# Fitting an antibody to a helix-turn-helix protein

This site on a helix-turn-helix motif protein from Cupriavidus posed a mixed chemical problem. Glutamates lay alongside small hydrophobic side chains, exposed backbone and arginines. Burying nonpolar surface is generally favorable, but taking water away from a charge is costly unless a partner compensates, and an antibody Fv had to manage both here.

Target sequence: MVKWTNHLIKKRMVALAGVRRDMKLETAFGEAVKIKRRAAGMTQEEFAEVLEMNQQAISRLERGVVSPSLTMVARVAVALRTRPSTLLRLAERIQVYAGGAGPSSAPVSTGNP

Starting Fv: VH: EVQLQQSGAELVKAGASVKLSCPASGLTFADRYMHWVKQRPEQGLEWIGRIYPKSGNTKFDPKFQGKATITADTSSNTAYLQLSSLTSEDTAVYYCARRGMLGFAYWGQGTTLTVSS VL: DIQMTQSSSSFSVSLGDRVTITCKATEDILVHLAWYQQKPGSAPRLLISGASSLQTGVPSRFSGSGSGKDYTLSITSLQTEDVATYYCQQLYKNPYTFGGGTKLEIK

In silico complex, binder last:
């Protein structure tokens, strides 16, 4: 079972708070994929092999530089042993959080997650 | 339709090298990994390694480091497995295979290699 | 490296039997497991991907289950064409290791 922890999600959400009011869905999806991949204990290279892609393509996806097709979203979900809807819901939560300034505290250090 | 049409049986002397081929059709070759699997008589399947043909990047099971070399020719859509310094331990059937999601969905028919003294 | 162990190397079976084959990984493989059927003289055939997803053309009497380190292939109502050797494989991280195989033999 892939270990999903509210801790990892909360930590990333705090790092993203107030970064960008109008974060694009592609960027938020990339962040959701990164969170889930790290929770699954895979490096970008290992994840790329599961997806039959090179590592650079995974890096671009996670940074939001590309807009994935519905087919790509489905393949990513299978590789992470989750549903497309779960990934997209997380992406939407990230968009809302990044767009809303949360409880006006100073940004927490974003250290490497 | 995906087809991996492996080269025919080989009989090779111990100490020599051999290069096995796996022409592929019915699929995108350069942007998909090709895997190689060994099966000795009375033994199970062993993953040897894989190549990403477009870049030539390879990974191997440590047991085959120094024994196996994997290459690909994107102009002919063919992957190759070269085995060096052959011994009786190398007598086996060698398969090329392509991964689908969460399983090797496509297999060649296998090439039988026999290493003679 | 992740090692895969199948508990039995062979079973003697009768037609119509329910057969269960197990596979254990040395670490959590996060449901990245495949099952293969192999008959003499032929390449392996993918039966089940992702521990439980039945491949197209595979009879519904085959099923797979499991999570973490422990996985199971089940055959209900064994048929003559099911006499073969069965392998598991982890596809979580390279090297993508196989189990040792389980051969079904008719009594």
């Amino acid at each position: 079972m892939v270990k999903w922890t509210n801790h990892l999600i909360k930590k990333r959400m705090v790092a993203l708070a107030g970064v960008r009011r109008d974060m694009k869905l592609e960027t938020a999806f990339g962040e959701a994929v990164k969170i889930k991949r790290r929770a699954a204990g895979m490096t970008q290279e290992e994840f790329a092999e599961v997806l039959e892609m090179n590592q650079q393509a995974i890096s671009r996806l996670e940074r939001g530089v590309v807009s994935p097709s519905l087919t790509m979203v489905a393949r990513v979900a299978v590789a992470l042993r989750t549903r497309p809807s779960t990934l997209l819901r997380l992406a939407e939560r990230i968009q809302v959080y990044a767009g809303g300034a949360g409880p006006s505290s100073a940004p927490v250090s974003t250290g490497n997650p | 339709e995906v087809q991996l049409q492996q080269s025919g049986a080989e009989l090779v002397k111990a100490g020599a090298s051999v290069k096995l081929s796996c022409p592929a059709s019915g699929l995108t070759f350069a942007d998909r990994y090709m895997h190689w699997v060994k099966q000795r008589p009375e033994q199970g399947l062993e993953w040897i390694g894989r190549i990403y043909p477009k870049s030539g990047n390879t990974k191997f099971d440590p047991k085959f480091q120094g024994k196996a070399t994997i290459t690909a020719d994107t102009s002919s859509n063919t992957a190759y497995l070269q085995l060096s310094s052959l011994t009786s331990e190398d007598t086996a059937v060698y398969y090329c295979a392509r991964r689908g999601m969460l399983g090797f969905a496509y297999w060649g028919q296998g090439t039988t290699l026999t290493v003679s003294s | 490296d992740i090692q895969m162990t199948q508990s039995s190397s062979s079973f003697s079976v009768s037609l119509g039997d329910r057969v269960t084959i197990t596979c254990k990984a040395t670490e959590d493989i996060l449901v990245h497991l495949a099952w293969y059927q192999q008959k003499p003289g032929s390449a392996p055939r993918l039966l089940i991907s992702g521990a439980s997803s039945l491949q197209t053309g595979v009879p519904s009497r085959f099923s797979g289950s499991g999570s973490g380190k422990d996985y199971t292939l089940s055959i209900t109502s064994l048929q003559t064409e099911d006499v073969a050797t069965y392998y598991c494989q982890q596809l979580y991280k390279n090297p993508y290791t196989f189990g040792g195989g389980t051969k079904l033999e008719i009594k």

All structures and rankings here came from computation, not measurement. The prefixes H: and L: mark the binder's heavy and light chains, and unprefixed residues belong to the target. Numbering is sequential along each chain rather than following an antibody convention. Each variant was compared with the template, the best design so far, and its substitutions were kept only if it ranked better.

## The heavy-chain loops and light-chain CDR3

The first variant combined H:M101Q, H:L102Y and L:L30W, and it ranked far worse than the starting design. In CDR-H3, H:M101 had rested against V78 and A79, whereas glutamine found no lasting partner. H:Y102 covered V50, V78 and A79 in place of leucine's V78 and R81. In CDR-L1, L:W30 kept M1 but exchanged V2 for A39 and A40. A polar amide may have suited the hydrophobic patch poorly, although no single substitution could be blamed.

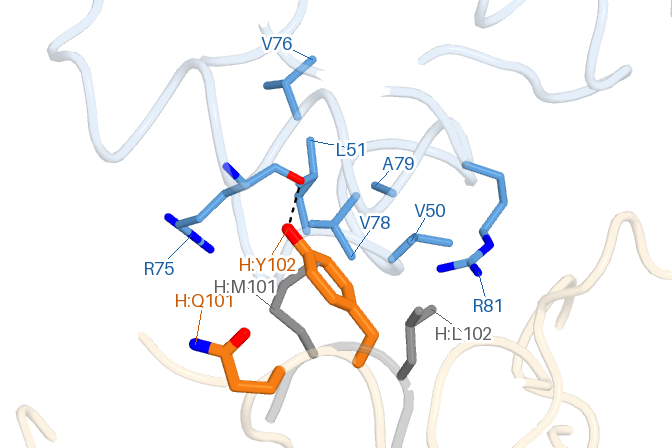
H:L102Y and H:M101Q near V50, V78, A79 and R81, with old side chains gray, new ones orange and target residues blue. The close-ups each come from a single predicted structure, whose polar contacts are dashed; only those that persist from model to model count as bonds in the text.

H:Y52E, in CDR-H2, left the ranking about the same and was not kept. The tyrosine had leaned on N54, while glutamate made no stable contact. Elsewhere, H:H35 gained a hydrogen bond to E52, and H:M101 traded A79 for R75. The N54 contact seemed dispensable, unless these adjustments made up for it.

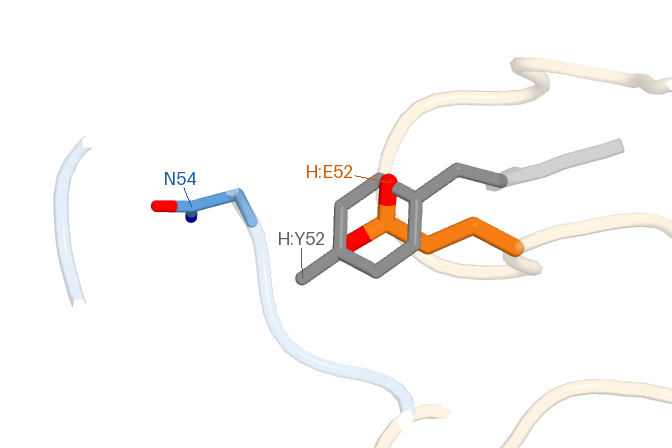
H:Y52E beside target N54.

With L:Y92W, the Fv became a far poorer predicted binder. This CDR-L3 tyrosine had hydrogen-bonded to the A40 backbone while lying against M42. Tryptophan is bulkier and lacks the hydroxyl, either of which might have mattered, but the variant could not be placed reliably on the target.

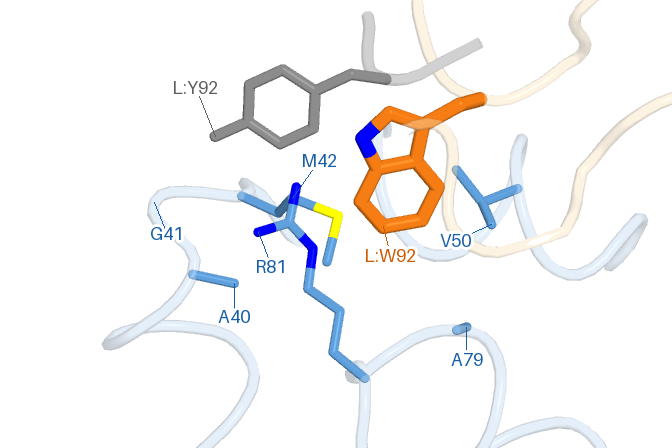
L:Y92W with target A40, G41 and M42.

Together, H:M101F, L:S53T and L:N94Y ranked far worse. The phenylalanine reached V50, L51, R75 and V78, and L:Y94 preserved asparagine's hydrogen bond to E49 while adding packing. Neither L:S53 nor L:T53 engaged the target steadily. However, H:Y33 in CDR-H1 lost its hold on E52 and the M53 backbone. The larger rings may have won local contacts at the expense of their neighbors.

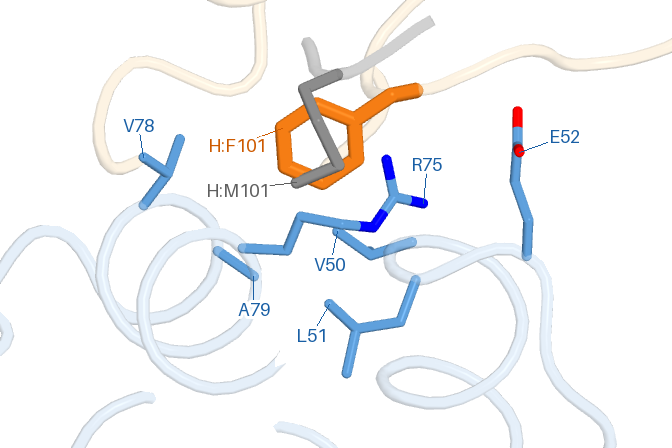
H:M101F among target V50, L51, R75 and V78.

## The acidic helix

A variant carrying H:R50Y, H:L102Q and L:L91F was a far poorer predicted binder. In CDR-H2, the salt bridge from H:R50 to E49 gave way to simple packing. H:Q102 only grazed V78, and L:F91 lost leucine's faint contact with V50. Although H:R99 picked up a salt bridge to E49, L:H32 let go of V50 and A79. Both charged and nonpolar contacts had changed, so the cause remained unresolved.

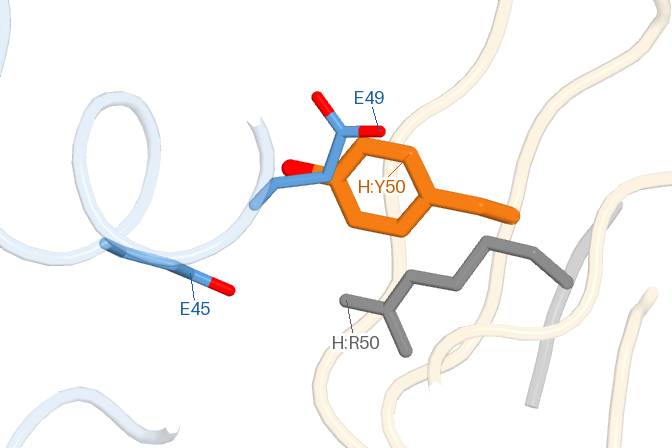
H:R50Y near target E45 and E49.

On its own, H:R50S ranked far worse. Serine, short and neutral, offered no steady replacement for the E49 salt bridge, and the backbone hydrogen bond between H:Y33 and E52 also disappeared. This isolated substitution suggested that arginine's reach and positive charge mattered opposite the acidic helix.

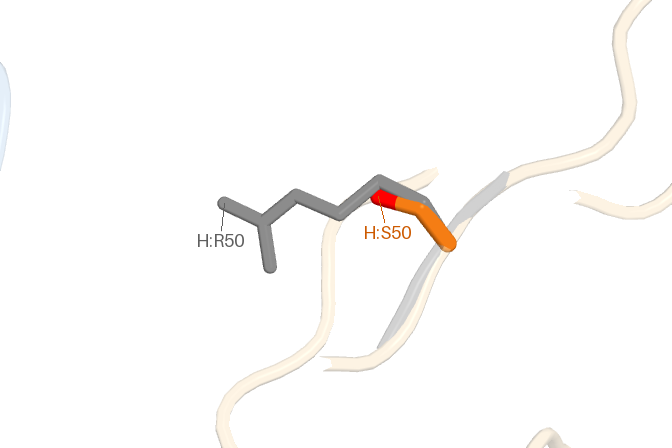
H:R50S, with the old binder laid onto the new pose and no target residue near enough to draw.

L:Y92K ranked worse than the template. Lysine formed a salt bridge with E46 but gave up tyrosine's contacts with the A40 backbone and M42, while CDR-H3 lost packing against A79 and R81. An added charge pair, even on an acidic surface, apparently did not repay the loss of a well-fitted ring.

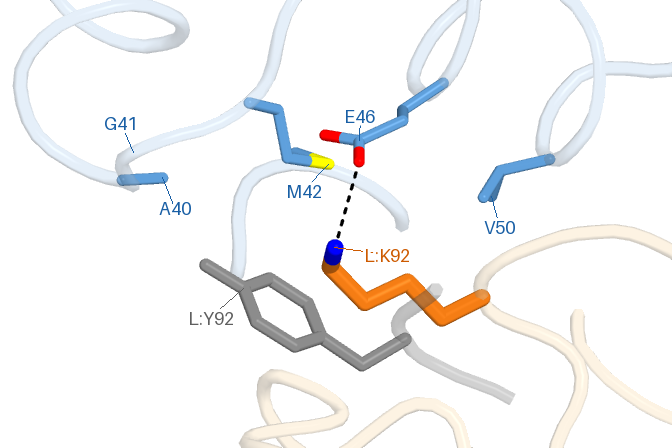
L:Y92K with target A40, M42 and E46.

## The light chain around R81

Combining L:L30Q, L:G50Q and L:Y96N gave a far poorer predicted binder. L:Q30 lost leucine's packing with M1 and V2, and L:N96 lost tyrosine's hydrogen bond to E49. In CDR-L2, the backbone hydrogen bond between L:G50 and R81 was replaced by a glancing contact with V78. The Fv also shifted on the target, plausibly because several supports had gone at once.

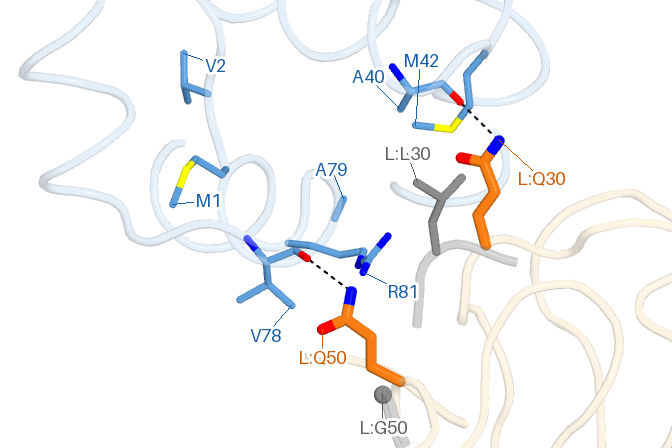
L:L30Q and L:G50Q with target M1, V2, V78 and R81.

The L:H32Y variant ranked about level with the template, which stayed in place. Tyrosine reproduced this CDR-L1 histidine's packing against V50 and R81 and its hydrogen bond to the A79 backbone. Either polar aromatic ring seemed able to do the job.

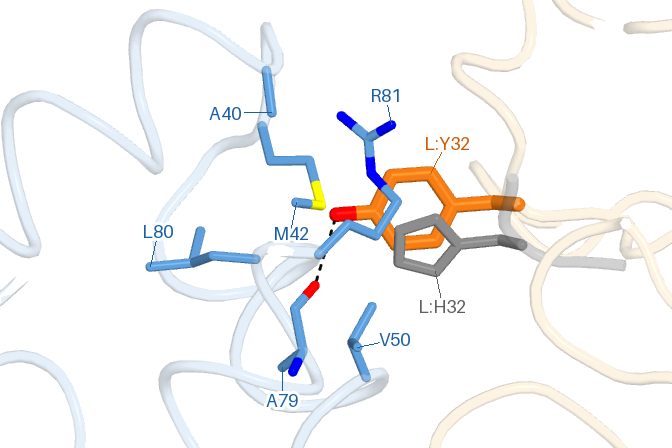
L:H32Y beside target V50, A79 and R81.

L:D28F, L:L30I and L:L91H, introduced together, ranked far worse. In the template, L:D28 had only brushed M1 and L:L91 had only brushed V50, while L:L30 had sat against M1 and V2. No dependable arrangement emerged for the variant, so its contacts could not explain the decline.

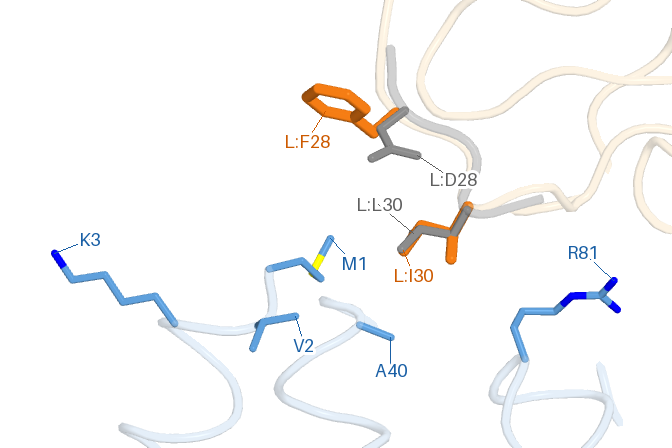
L:L30I and L:D28F near target M1, V2 and K3.

The single substitution L:G50A made a far poorer predicted binder. Adding just a methyl group removed the backbone hydrogen bond to R81, leaving a marginal contact, and H:L102 also lost its packing with that arginine. Glycine fits tight spaces and adopts backbone angles that other residues disfavor. Either property could explain why neither alanine nor the earlier glutamine preserved the bond.

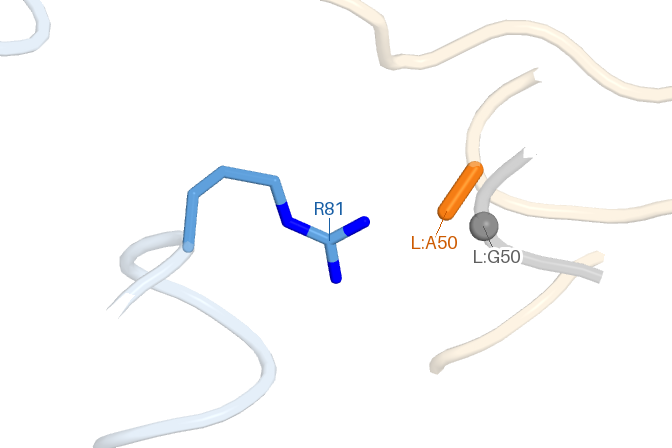
L:G50A next to target R81.

## The turn at G41 and its surroundings

L:K93T ranked far worse. This CDR-L3 lysine had hydrogen-bonded to the G41 backbone and lain along E46, forming a salt bridge with it. The variant's placement was uncertain, but a short, uncharged threonine would be unlikely to serve both the turn and the helix.

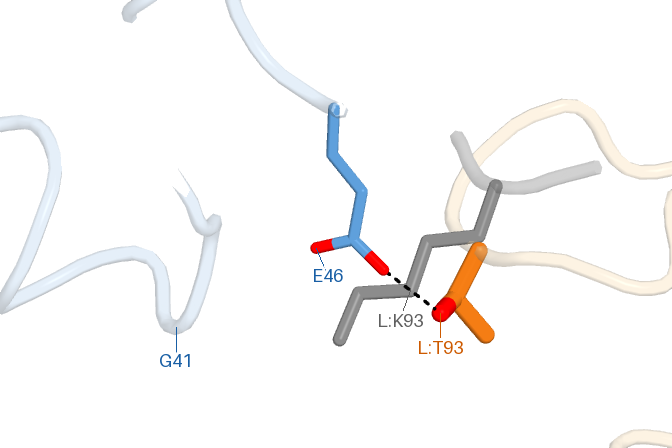
L:K93T with target G41 and E46.

The set H:Y52L, H:R99L and L:Y92D yielded a far poorer predicted binder. The original residues had met N54, E52 and the A40–M42 stretch, respectively, and no trustworthy complex was obtained without them. Aspartate near E46 might have been repelled, and the single substitutions of L:Y92 had already fared poorly, but the heavy-chain changes could also have contributed.

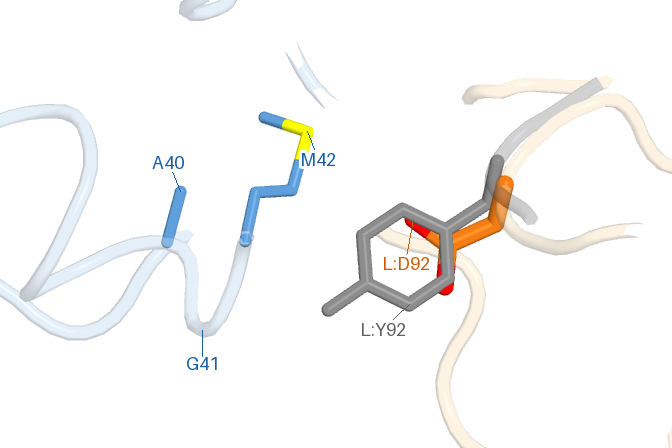
L:Y92D near target A40, G41 and M42, with the variant laid onto the template's pose.

When L:L30E was tested alone, it ranked far worse. Leucine's contacts with M1 and V2 were replaced by glutamate lying against R81, and the Fv moved. H:R50 gained a salt bridge to E46, but H:Y33 lost its contacts with E52 and M53. A charge at this nonpolar position may have encouraged a different docking arrangement, with effects reaching the other chain.

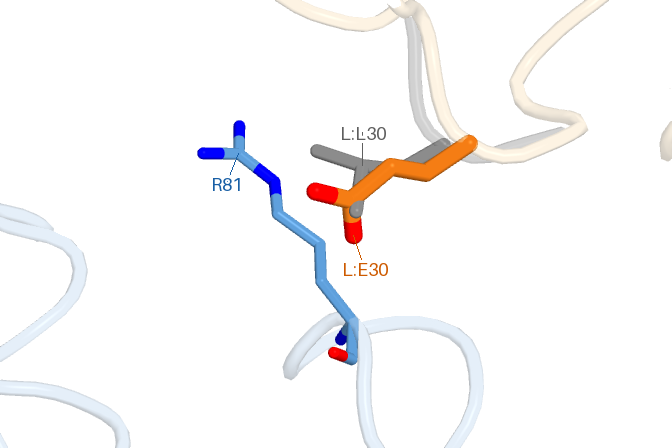
L:L30E beside target R81, with the old binder laid onto the new pose.

## The surfaces facing E49 and R81

H:R50I, L:H32N and L:G50V together produced a far poorer predicted binder. The replaced residues had supplied the E49 salt bridge, contacts with V50 and A79, and the backbone hydrogen bond to R81. The new complex was too uncertain to interpret, though the outcome agreed with the earlier single substitutions of H:R50 and L:G50.

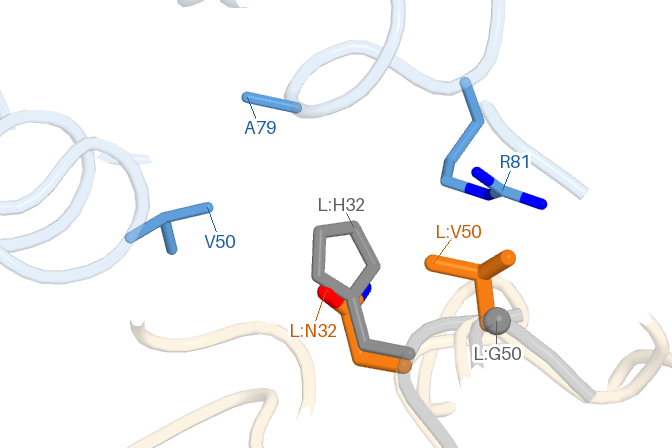
L:H32N and L:G50V near target V50, A79 and R81, with the variant laid onto the template's pose.

A variant carrying H:R99G, L:L30W and L:Y96H ranked better and became the template. Tryptophan settled against A39 and A40 instead of leucine's M1 and V2. H:G99 barely reached E52, where arginine had packed, and L:H96 only skimmed E49, to which tyrosine had hydrogen-bonded. Meanwhile, H:Y33 gained a hydrogen bond to E49, H:H35 gained one to E52, and H:M101 reached L51.

The broad indole may have suited the small alanines, while the smaller side chains may have let neighbors approach. Credit belonged to the combination, however. L:L30W had also appeared in the first variant, which ranked far worse, and none of these substitutions was tested alone.

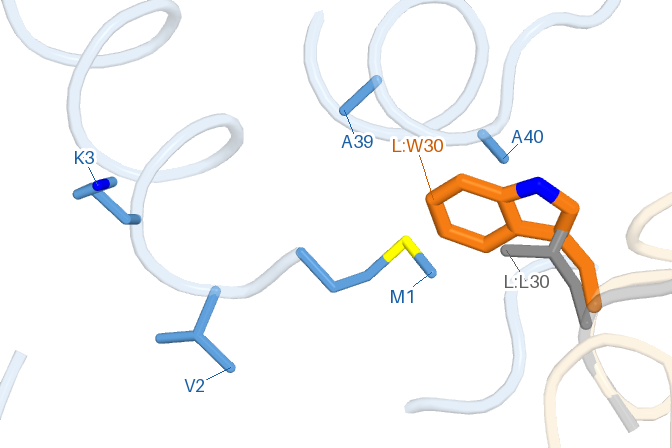
L:L30W with target M1, V2, A39 and A40.

Added to this template, L:V31A gave a better predicted binder and was carried forward. The CDR-L1 valine had pressed against R81, whereas alanine hardly touched it. The contacts alone did not explain the gain, although trimming a branched side chain might have eased crowding around the arginine.

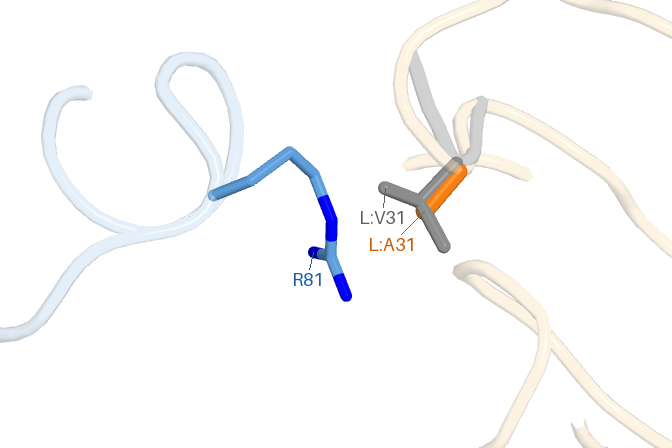
L:V31A beside target R81.

H:R50D ranked far worse than the updated template. It put a negative charge where arginine had paired with E49, and the Fv could no longer be positioned with confidence. Repulsion was plausible, but neutral serine had also ranked far worse, so losing the salt bridge may have been enough.

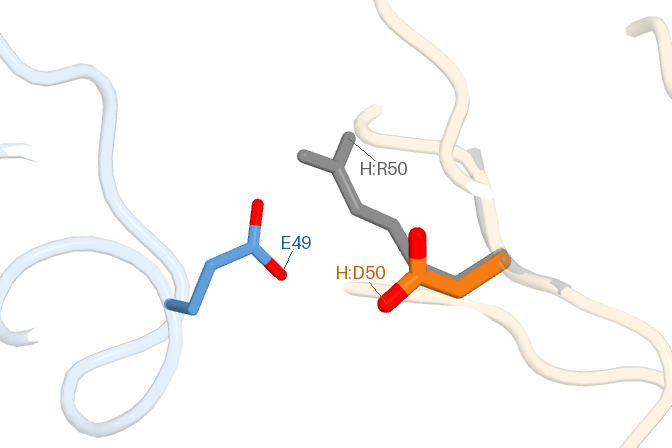
H:R50D near target E49, with the variant laid onto the template's pose.

## The interface as a whole

The best design carried H:R99G, L:L30W, L:V31A and L:Y96H. It ranked far better than the starting Fv, and its interface was predicted with confidence.

Final Fv: VH: EVQLQQSGAELVKAGASVKLSCPASGLTFADRYMHWVKQRPEQGLEWIGRIYPKSGNTKFDPKFQGKATITADTSSNTAYLQLSSLTSEDTAVYYCARGGMLGFAYWGQGTTLTVSS VL: DIQMTQSSSSFSVSLGDRVTITCKATEDIWAHLAWYQQKPGSAPRLLISGASSLQTGVPSRFSGSGSGKDYTLSITSLQTEDVATYYCQQLYKNPHTFGGGTKLEIK

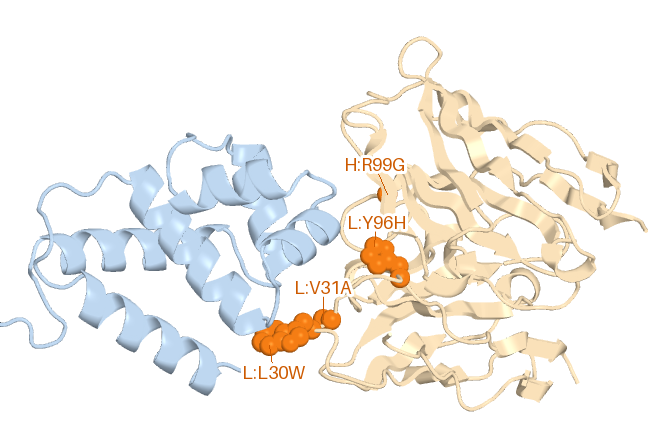
The final complex, with the target pale blue, the binder pale orange and side chains that differ from the start as orange spheres.

Along the acidic helix, the predictions favored long, positive side chains at particular positions: H:R50 opposite E49, and L:K93 between E46 and the G41 backbone. H:K59 paired with E45, H:Y33 and H:H35 engaged E52, and L:N94 bonded to E49, although their individual importance was not tested.

At the neighboring turn, the favored design kept tyrosine at L:Y92 and laid L:W30 over A39 and A40, the latter in company with the smaller H:G99 and L:H96. Around R81, the predictions preferred little bulk, with L:G50 and L:A31, and accepted either histidine or tyrosine at L:H32. The hydrophobic H:M101 and H:L102 covered the V78 patch, though the case for keeping them rested on combined substitutions.

The predictions disfavored removing the positive charges facing E46 and E49, giving L:G50 a side chain, putting glutamate in place of L:L30, or exchanging L:Y92 for a larger ring or a charge. They also generally disfavored new contacts that came at the cost of existing backbone hydrogen bonds.